Sequence changes in a minibinder against the molybdopterin synthase sulfur carrier subunit

The target is the molybdopterin synthase sulfur carrier subunit from Lichtheimia.

Target sequence: MSVQVLYFAGAHDITHIKSEEIAIPPSQSAWTLEALINQLVQKYGDELAKLFEQCMFAVNMEAIDKENTRHVILKPGDEIGIIPPVSGG

Starting binder sequence: HSLIERVIAVAEKTSKILKRVAPKSIAYDLVRRAVRALKRAHRKAGPKRQRHVAIVLGRFIVNPVRDYLEDEPGVPKKDRKELKKLAKQLVALV

Co-folded model of the target and the binder:
Amino acid sequence: MSVQVLYFAGAHDITHIKSEEIAIPPSQSAWTLEALINQLVQKYGDELAKLFEQCMFAVNMEAIDKENTRHVILKPGDEIGIIPPVSGG
Amino acid sequence: HSLIERVIAVAEKTSKILKRVAPKSIAYDLVRRAVRALKRAHRKAGPKRQRHVAIVLGRFIVNPVRDYLEDEPGVPKKDRKELKKLAKQLVALV
């Protein structure tokens, strides 16, 4: 049972992958977006942590306010978009 | 026009091109779903939420479009130019 994380722009530059399946902890009845973010920071380090300060997040195309990440409960099959600032092209 | 209306207009044009040139692509799937979510917010949300959704999903759409253009050298030149133009318009809006 897992969620899919999509890495764009500067996030992809750090992870070197465009997407990743992350397993939902089986012992937790509620796994939040905040918990996922912390797990990714633990996996990829401070470079990702600093980028996340500037990122926006979406779950299944629903825009998530940063103050609410601890309230968003993730389900199997959820799709999380990591949306860093875009630069002009 | 409001920000969300402007973003929807550009995103719909982007989606229509992708539907024609890459209907089975991940890029079309993501953009199509993002357009649907933008329209839902336009119908149901208040102005502050509409603006937030427009910024988040406008930025989101740029990414799968740019990835598609990088990954697909066979895109017709005219369509490549138009998709680049639309992505640039989204960046300027948000």
């Amino acid at each position: 049972m897992s969620v899919q994380v999509l890495y764009f722009a500067g996030a992809h530059d750090i992870t070197h992958i465009k997407s990743e399946e992350i397993a939902i902890p089986p012992s937790q009845s509620a796994w939040t977006l905040e918990a996922l973010i912390n797990q990714l920071v633990q996996k990829y380090g401070d470079e990702l942590a600093k980028l996340f300060e500037q990122c926006m997040f979406a779950v299944n195309m629903e825009a998530i306010d940063k103050e609410n990440t601890r309230h968003v409960i993730l389900k199997p099959g959820d799709e999380i978009g990591i949306i860093p600032p875009v630069s002009g092209g | 026009h409001s920000l969300i209306e402007r973003v929807i207009a550009v995103a719909e044009k982007t989606s229509k091109i992708l539907k024609r040139v890459a209907p089975k692509s991940i890029a079309y799937d993501l953009v199509r779903r993002a357009v649907r979510a933008l329209k839902r917010a336009h119908r149901k949300a208040g102005p502050k939420r509409q603006r937030h959704v427009a910024i988040v999903l406008g930025r989101f759409i740029v990414n799968p479009v740019r990835d598609y253009l990088e990954d697909e050298p066979g895109v017709p030149k005219k369509d490549r130019k138009e998709l680049k133009k639309l992505a640039k318009q989204l960046v300027a809006l948000v």

All structures and binding effects are computed rather than measured, and they may be mistaken.

1. The starting binder is the first baseline. R66H changes a helix 3 arginine that grazes target S87 and G89. This change is predicted to disfavor binding. H66 makes no lasting contact, so the reach or charge of arginine may be useful near the target's C-terminal tail. The baseline keeps R66.

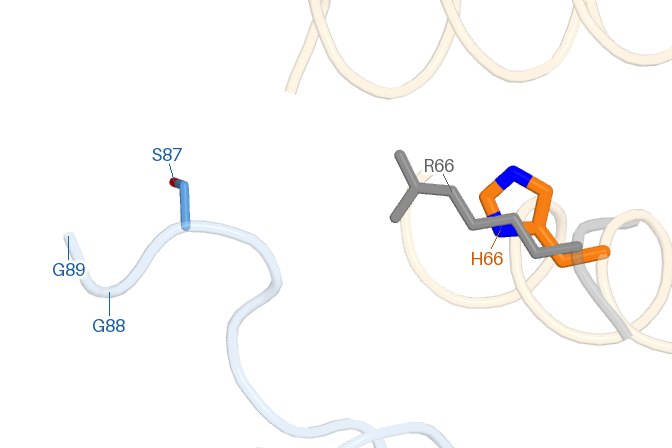
R66H near target S87, G88 and G89, with the old side chain in gray, the new one in orange and target residues in blue. These views use one predicted model apiece and draw its polar contacts as dashes; the text goes by what most predictions agree on, which may be fewer bonds.

2. E70A replaces a helix 3 glutamate that has no stable contact with the target. Predicted binding goes down. A70 is equally detached, while binder L30 and P64 gain packing against target F8, and binder H52 against target D65. These contacts do not explain the decline, and the mutant is set aside.

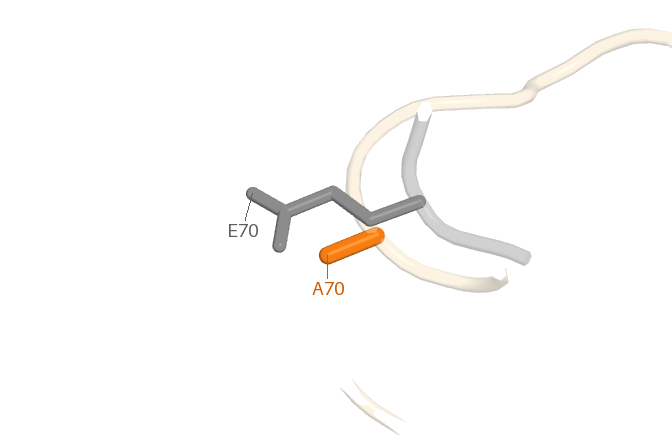
E70A, with no target residue near enough to be drawn.

3. R40P/R49K changes two arginines, in helices 2 and 3, that form salt bridges with target E62. R49 also rests against target A63 and hydrogen-bonds to its backbone. With both changes in place, modelled binding is far weaker than for the baseline. Neither new residue holds on to the target, although binder V91 gains contact with target G88. The lost salt bridges and the strain of a proline within a helix could both contribute. Neither change is kept.

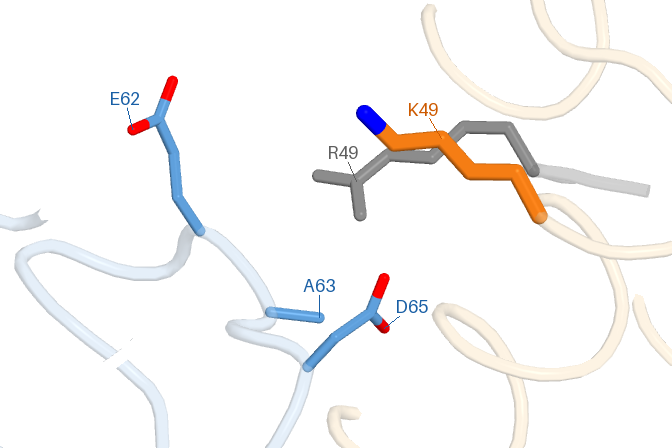
R49K beside target E62, A63 and D65.

4. P47D/R49K replaces a helix 3 proline with no regular target partner, along with the arginine that engages target E62 and A63. If this pair is built into the binder, the target is expected to find it a looser partner. Neither D47 nor K49 makes a persistent contact. Lysine keeps the charge without reproducing the interactions of arginine, but the cost could also come from D47. The baseline stands.

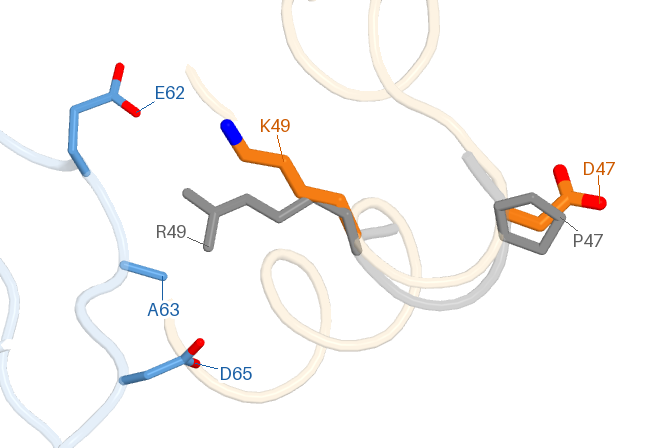
P47D/R49K with target E62, A63 and D65.

5. L57K changes a helix 3 leucine that lies against target M61. This change within the binding region is predicted to disfavor binding strongly. The mutant cannot be placed reliably on the target, so its contacts are unknown. A charged side chain is probably ill suited to a position that covers a nonpolar methionine. L57 stays.

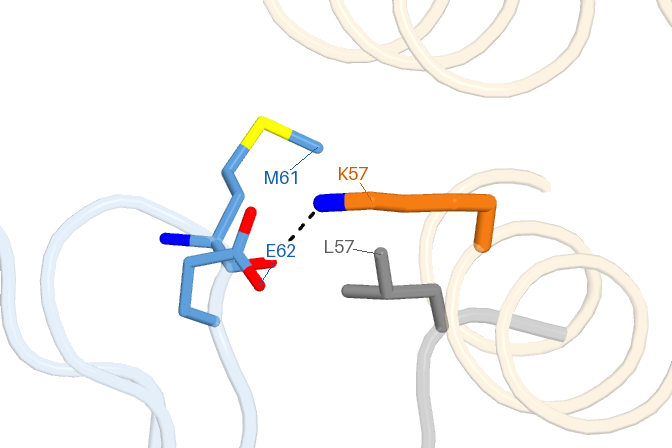
L57K with target M61 and E62.

6. I55T/P64F alters two helix 3 residues: I55 sits against target M56, and P64 brushes target F8. For this pair, computed binding goes down. T55 still meets target M56, F64 contacts target F8 and M61, and binder F60 additionally reaches target A58 and G81. The smaller, polar threonine may cover the methionine less well, or the new ring may crowd its neighbors, but the two effects cannot be separated. Both changes are dropped.

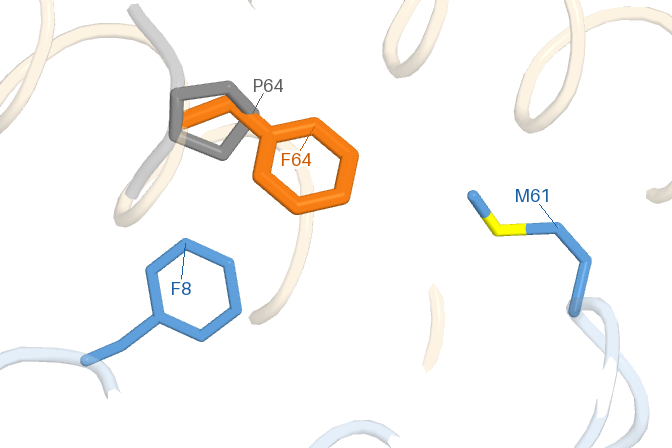
P64F beside target F8 and M61.

7. R49E/P64A reverses the charge of the residue that engages target E62 and A63, and replaces the proline at the edge of target F8. With both in place, predicted binding is about the same as for the baseline. E49 loses the arginine's contacts, A64 only skims target F8, and binder L30 gains packing against target L6. Either R49 matters less than its contacts suggest, or P64A offsets its loss. The baseline is unchanged.

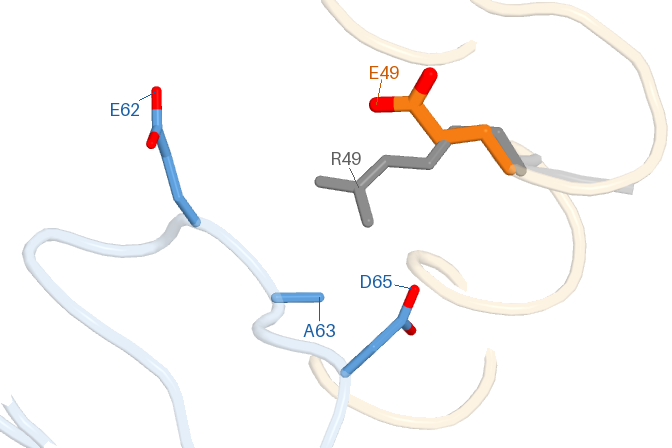
R49E near target E62, A63 and D65.

8. R66S/D67I changes adjacent helix 3 residues with marginal contacts, R66 to target S87 and G89, and D67 to target F8 and K18. The target is expected to find this mutant a looser partner. S66 has no stable contact, whereas I67 lies against target H12 and K18 and makes a backbone hydrogen bond to the latter. Binder F60 gains target L6, and binder N63 and Y68 hydrogen-bond to the backbones of target A9 and K18, respectively. Losing R66 may outweigh these additions, as mutant 1 would suggest, though D67I could also be costly. Neither is kept.

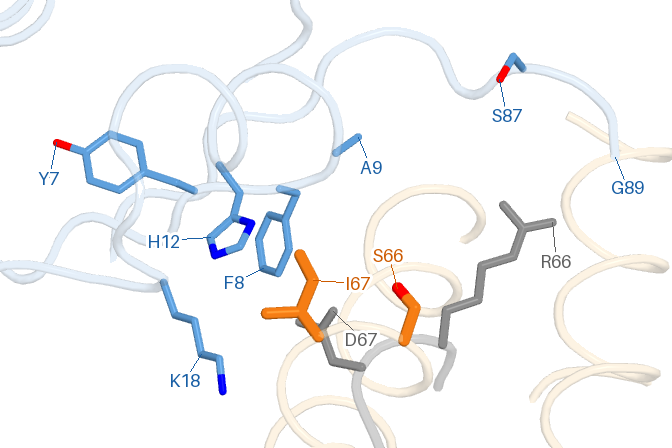
R66S/D67I with target Y7, F8, A9, H12, K18, S87 and G89.

9. A37E/V56K puts charges at A37, a helix 2 residue in slight contact with target M61, and V56, a helix 3 residue nestled against target M56 and A63. The pair strongly disfavors binding in the prediction. The binder docks differently, with K56 forming a salt bridge to target D65 and E37 finding no regular partner. Loss of the valine's compact nonpolar fit is a plausible cause, although A37E may share responsibility. The mutant is discarded.

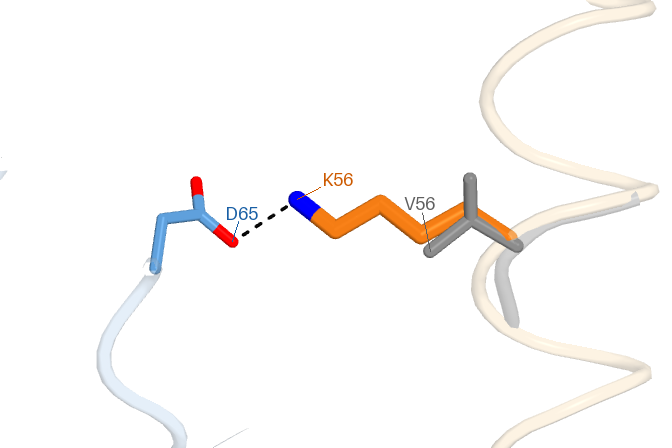
V56K and target D65, with the old binder superimposed on the new pose.

10. P64T changes only the helix 3 proline that brushes target F8. Predicted binding goes up. T64 remains on the fringe of target F8, while binder F60 gains contact with target L6. Threonine restores a backbone NH, which may let the helix settle better against the target. Alanine and phenylalanine would restore it too, but their companion changes may have masked any benefit. P64T enters the baseline.

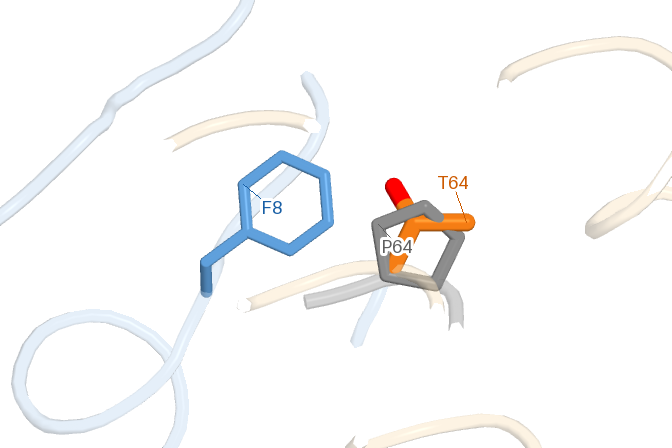
P64T beside target F8.

11. H52K replaces a helix 3 histidine that hydrogen-bonds to target D65. With H52K in place, modelled binding is about the same as for the baseline. K52 forms a salt bridge with the same aspartate, apparently exchanging one polar interaction for another of similar worth. H52 is retained.

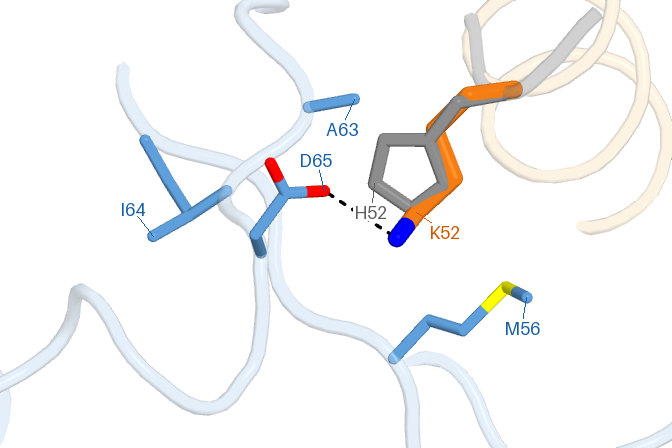
H52K with target M56, A63, I64 and D65.

12. V62A/D67N changes two helix 3 residues: in this baseline V62 contacts target V86, and D67 lightly touches target Y7, F8 and K18. If both are introduced, the binder is predicted to become a looser partner. A62 loses the contact, N67 rests against target K18, and binder E70 gains a salt bridge to that lysine. Reduced nonpolar bulk or removal of the aspartate's charge could be responsible. Neither change is carried forward.

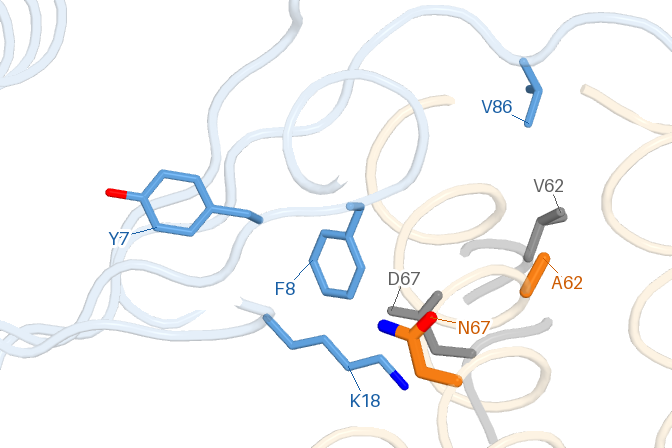
V62A/D67N with target Y7, F8, K18 and V86.

13. N63F/E70A replaces a helix 3 asparagine lying against target F8, together with the glutamate that has no lasting target contact. Computed binding goes up. F63 spreads across target F8, A9, I83, P84 and V86, while A70 stays clear. Binder D67 gains backbone-mediated hydrogen bonds with target A9 and K18, and binder Y68 meets target F8. Binder V62 loses target V86, and binder R66 loses a hydrogen bond to the backbone of target S87. Since E70A alone is unfavorable in the starting binder, the gain probably comes from the aromatic ring covering this nonpolar patch. Both changes join the baseline.

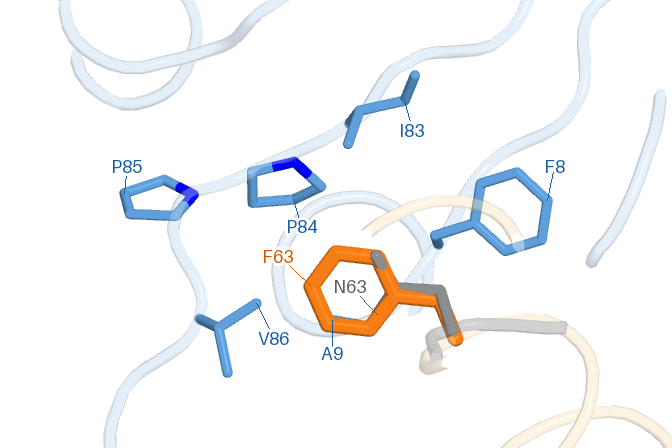
N63F among target F8, A9, I83, P84, P85 and V86.

14. H52K is made again on the updated baseline, where the histidine still hydrogen-bonds to target D65. The change has a neutral influence on predicted binding. K52 forms the salt bridge to target D65 and also lies along target M56. Either side chain appears to be an adequate partner for the aspartate, and the baseline keeps H52.

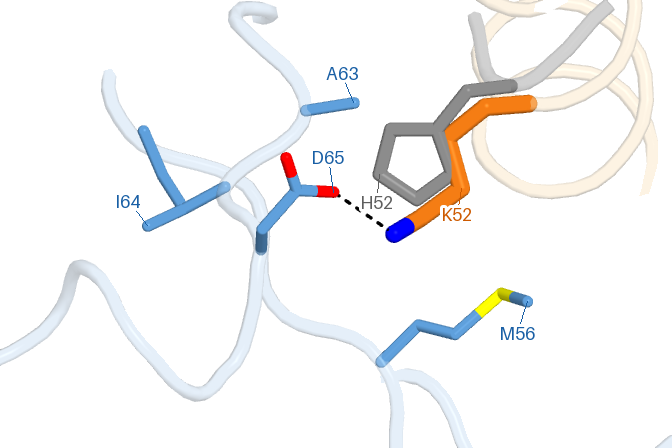
H52K near target M56, A63, I64 and D65.

15. L30R changes a helix 2 leucine that only grazes target L6, M61 and E79. With L30R in place, predicted binding is stronger than for the baseline. R30 settles against target L6, although binder D67 and Y68 lose the interactions gained in mutant 13. The long arginine stem may reach the target strand better, and its charge may complement nearby target E79, though it forms no salt bridge in the model. L30R is carried forward.

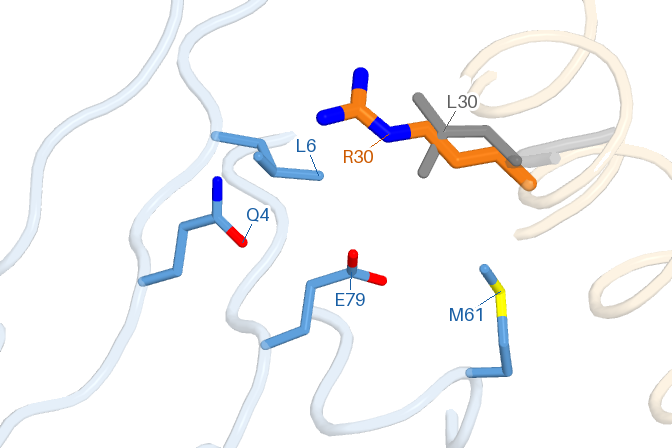
L30R with target Q4, L6, M61 and E79.

16. V56F enlarges the helix 3 valine that fits against target M56 and A63. If V56F is engineered into the binder, the target is expected to find it a far looser partner. F56 keeps those neighbors and adds target A58, M61 and I83. However, binder R40 and R49 lose their salt bridges to target E62, and binder L57 separates from target M61. The ring probably acts as a wedge where only a small side chain fits. V56 stays.

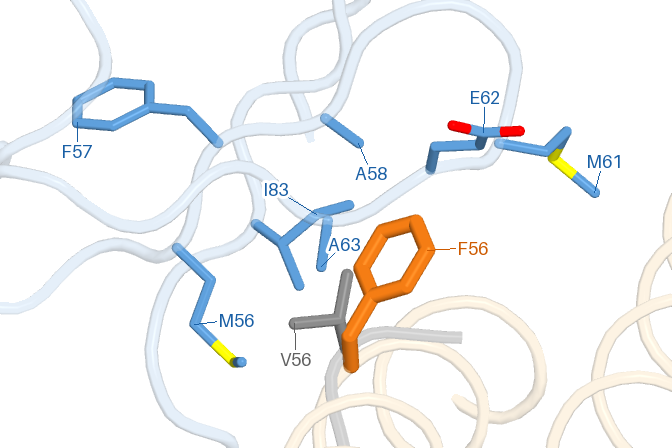
V56F among target M56, F57, A58, M61, E62, A63 and I83.

17. A34L enlarges a helix 2 alanine at the margin of target M61. This change is predicted to have a neutral influence on binding. L34 and binder R30 now both contact target M61, and binder F60 reaches target A58. The methionine is already covered by binder R33, L57 and F60, so further packing may add little. A34L is not adopted.

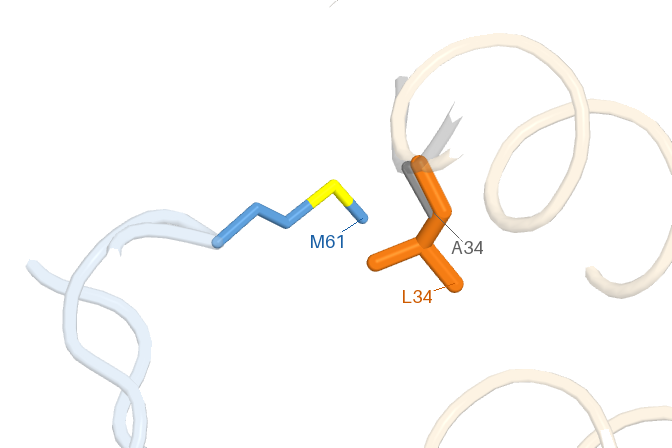
A34L beside target M61.

The best design is mutant 15, which carries L30R/N63F/P64T/E70A. Its predicted binding is far better than that of the starting binder, and its interface is modelled with confidence.

Final binder sequence: HSLIERVIAVAEKTSKILKRVAPKSIAYDRVRRAVRALKRAHRKAGPKRQRHVAIVLGRFIVFTVRDYLADEPGVPKKDRKELKKLAKQLVALV

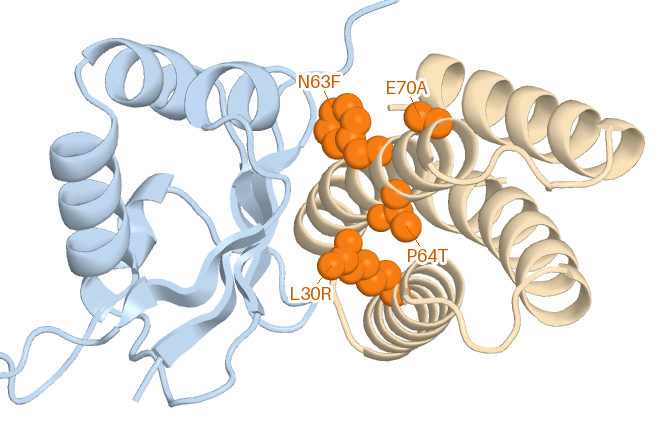
The final complex, with the target in pale blue, the binder in pale orange and side chains that differ from the start as orange spheres.

Against this target, the predictions favor a largely nonpolar face on binder helix 3. Aromatic F60 and F63 together cover target L6, F8, A9, M61, I83, P84 and V86, while aliphatic I55, V56 and L57 meet target M56, M61 and A63. Binder R59 and V91 add packing around target V86. Threonine is favored over proline at binder position 64, and arginine over leucine at position 30, beside target L6.

Around this core, the favored design pairs binder R33 with target E79, binder R40 and R49 with target E62, and binder D71 with target K18. None of these positions is changed alone, and R49 can be lost without predicted cost when P64A accompanies it. Binder position 52 accepts histidine or lysine opposite target D65, and position 66 does better with arginine than histidine. E70A is carried along without evidence of a benefit of its own.

The predictions argue against lysine at binder position 57 and a bulky ring at 56. Paired changes also cast suspicion on a charge at 56 and a proline at 40. Added contacts alone are a poor guide: the models favor side chains that cover the target's nonpolar surface while leaving the rest of the core seated.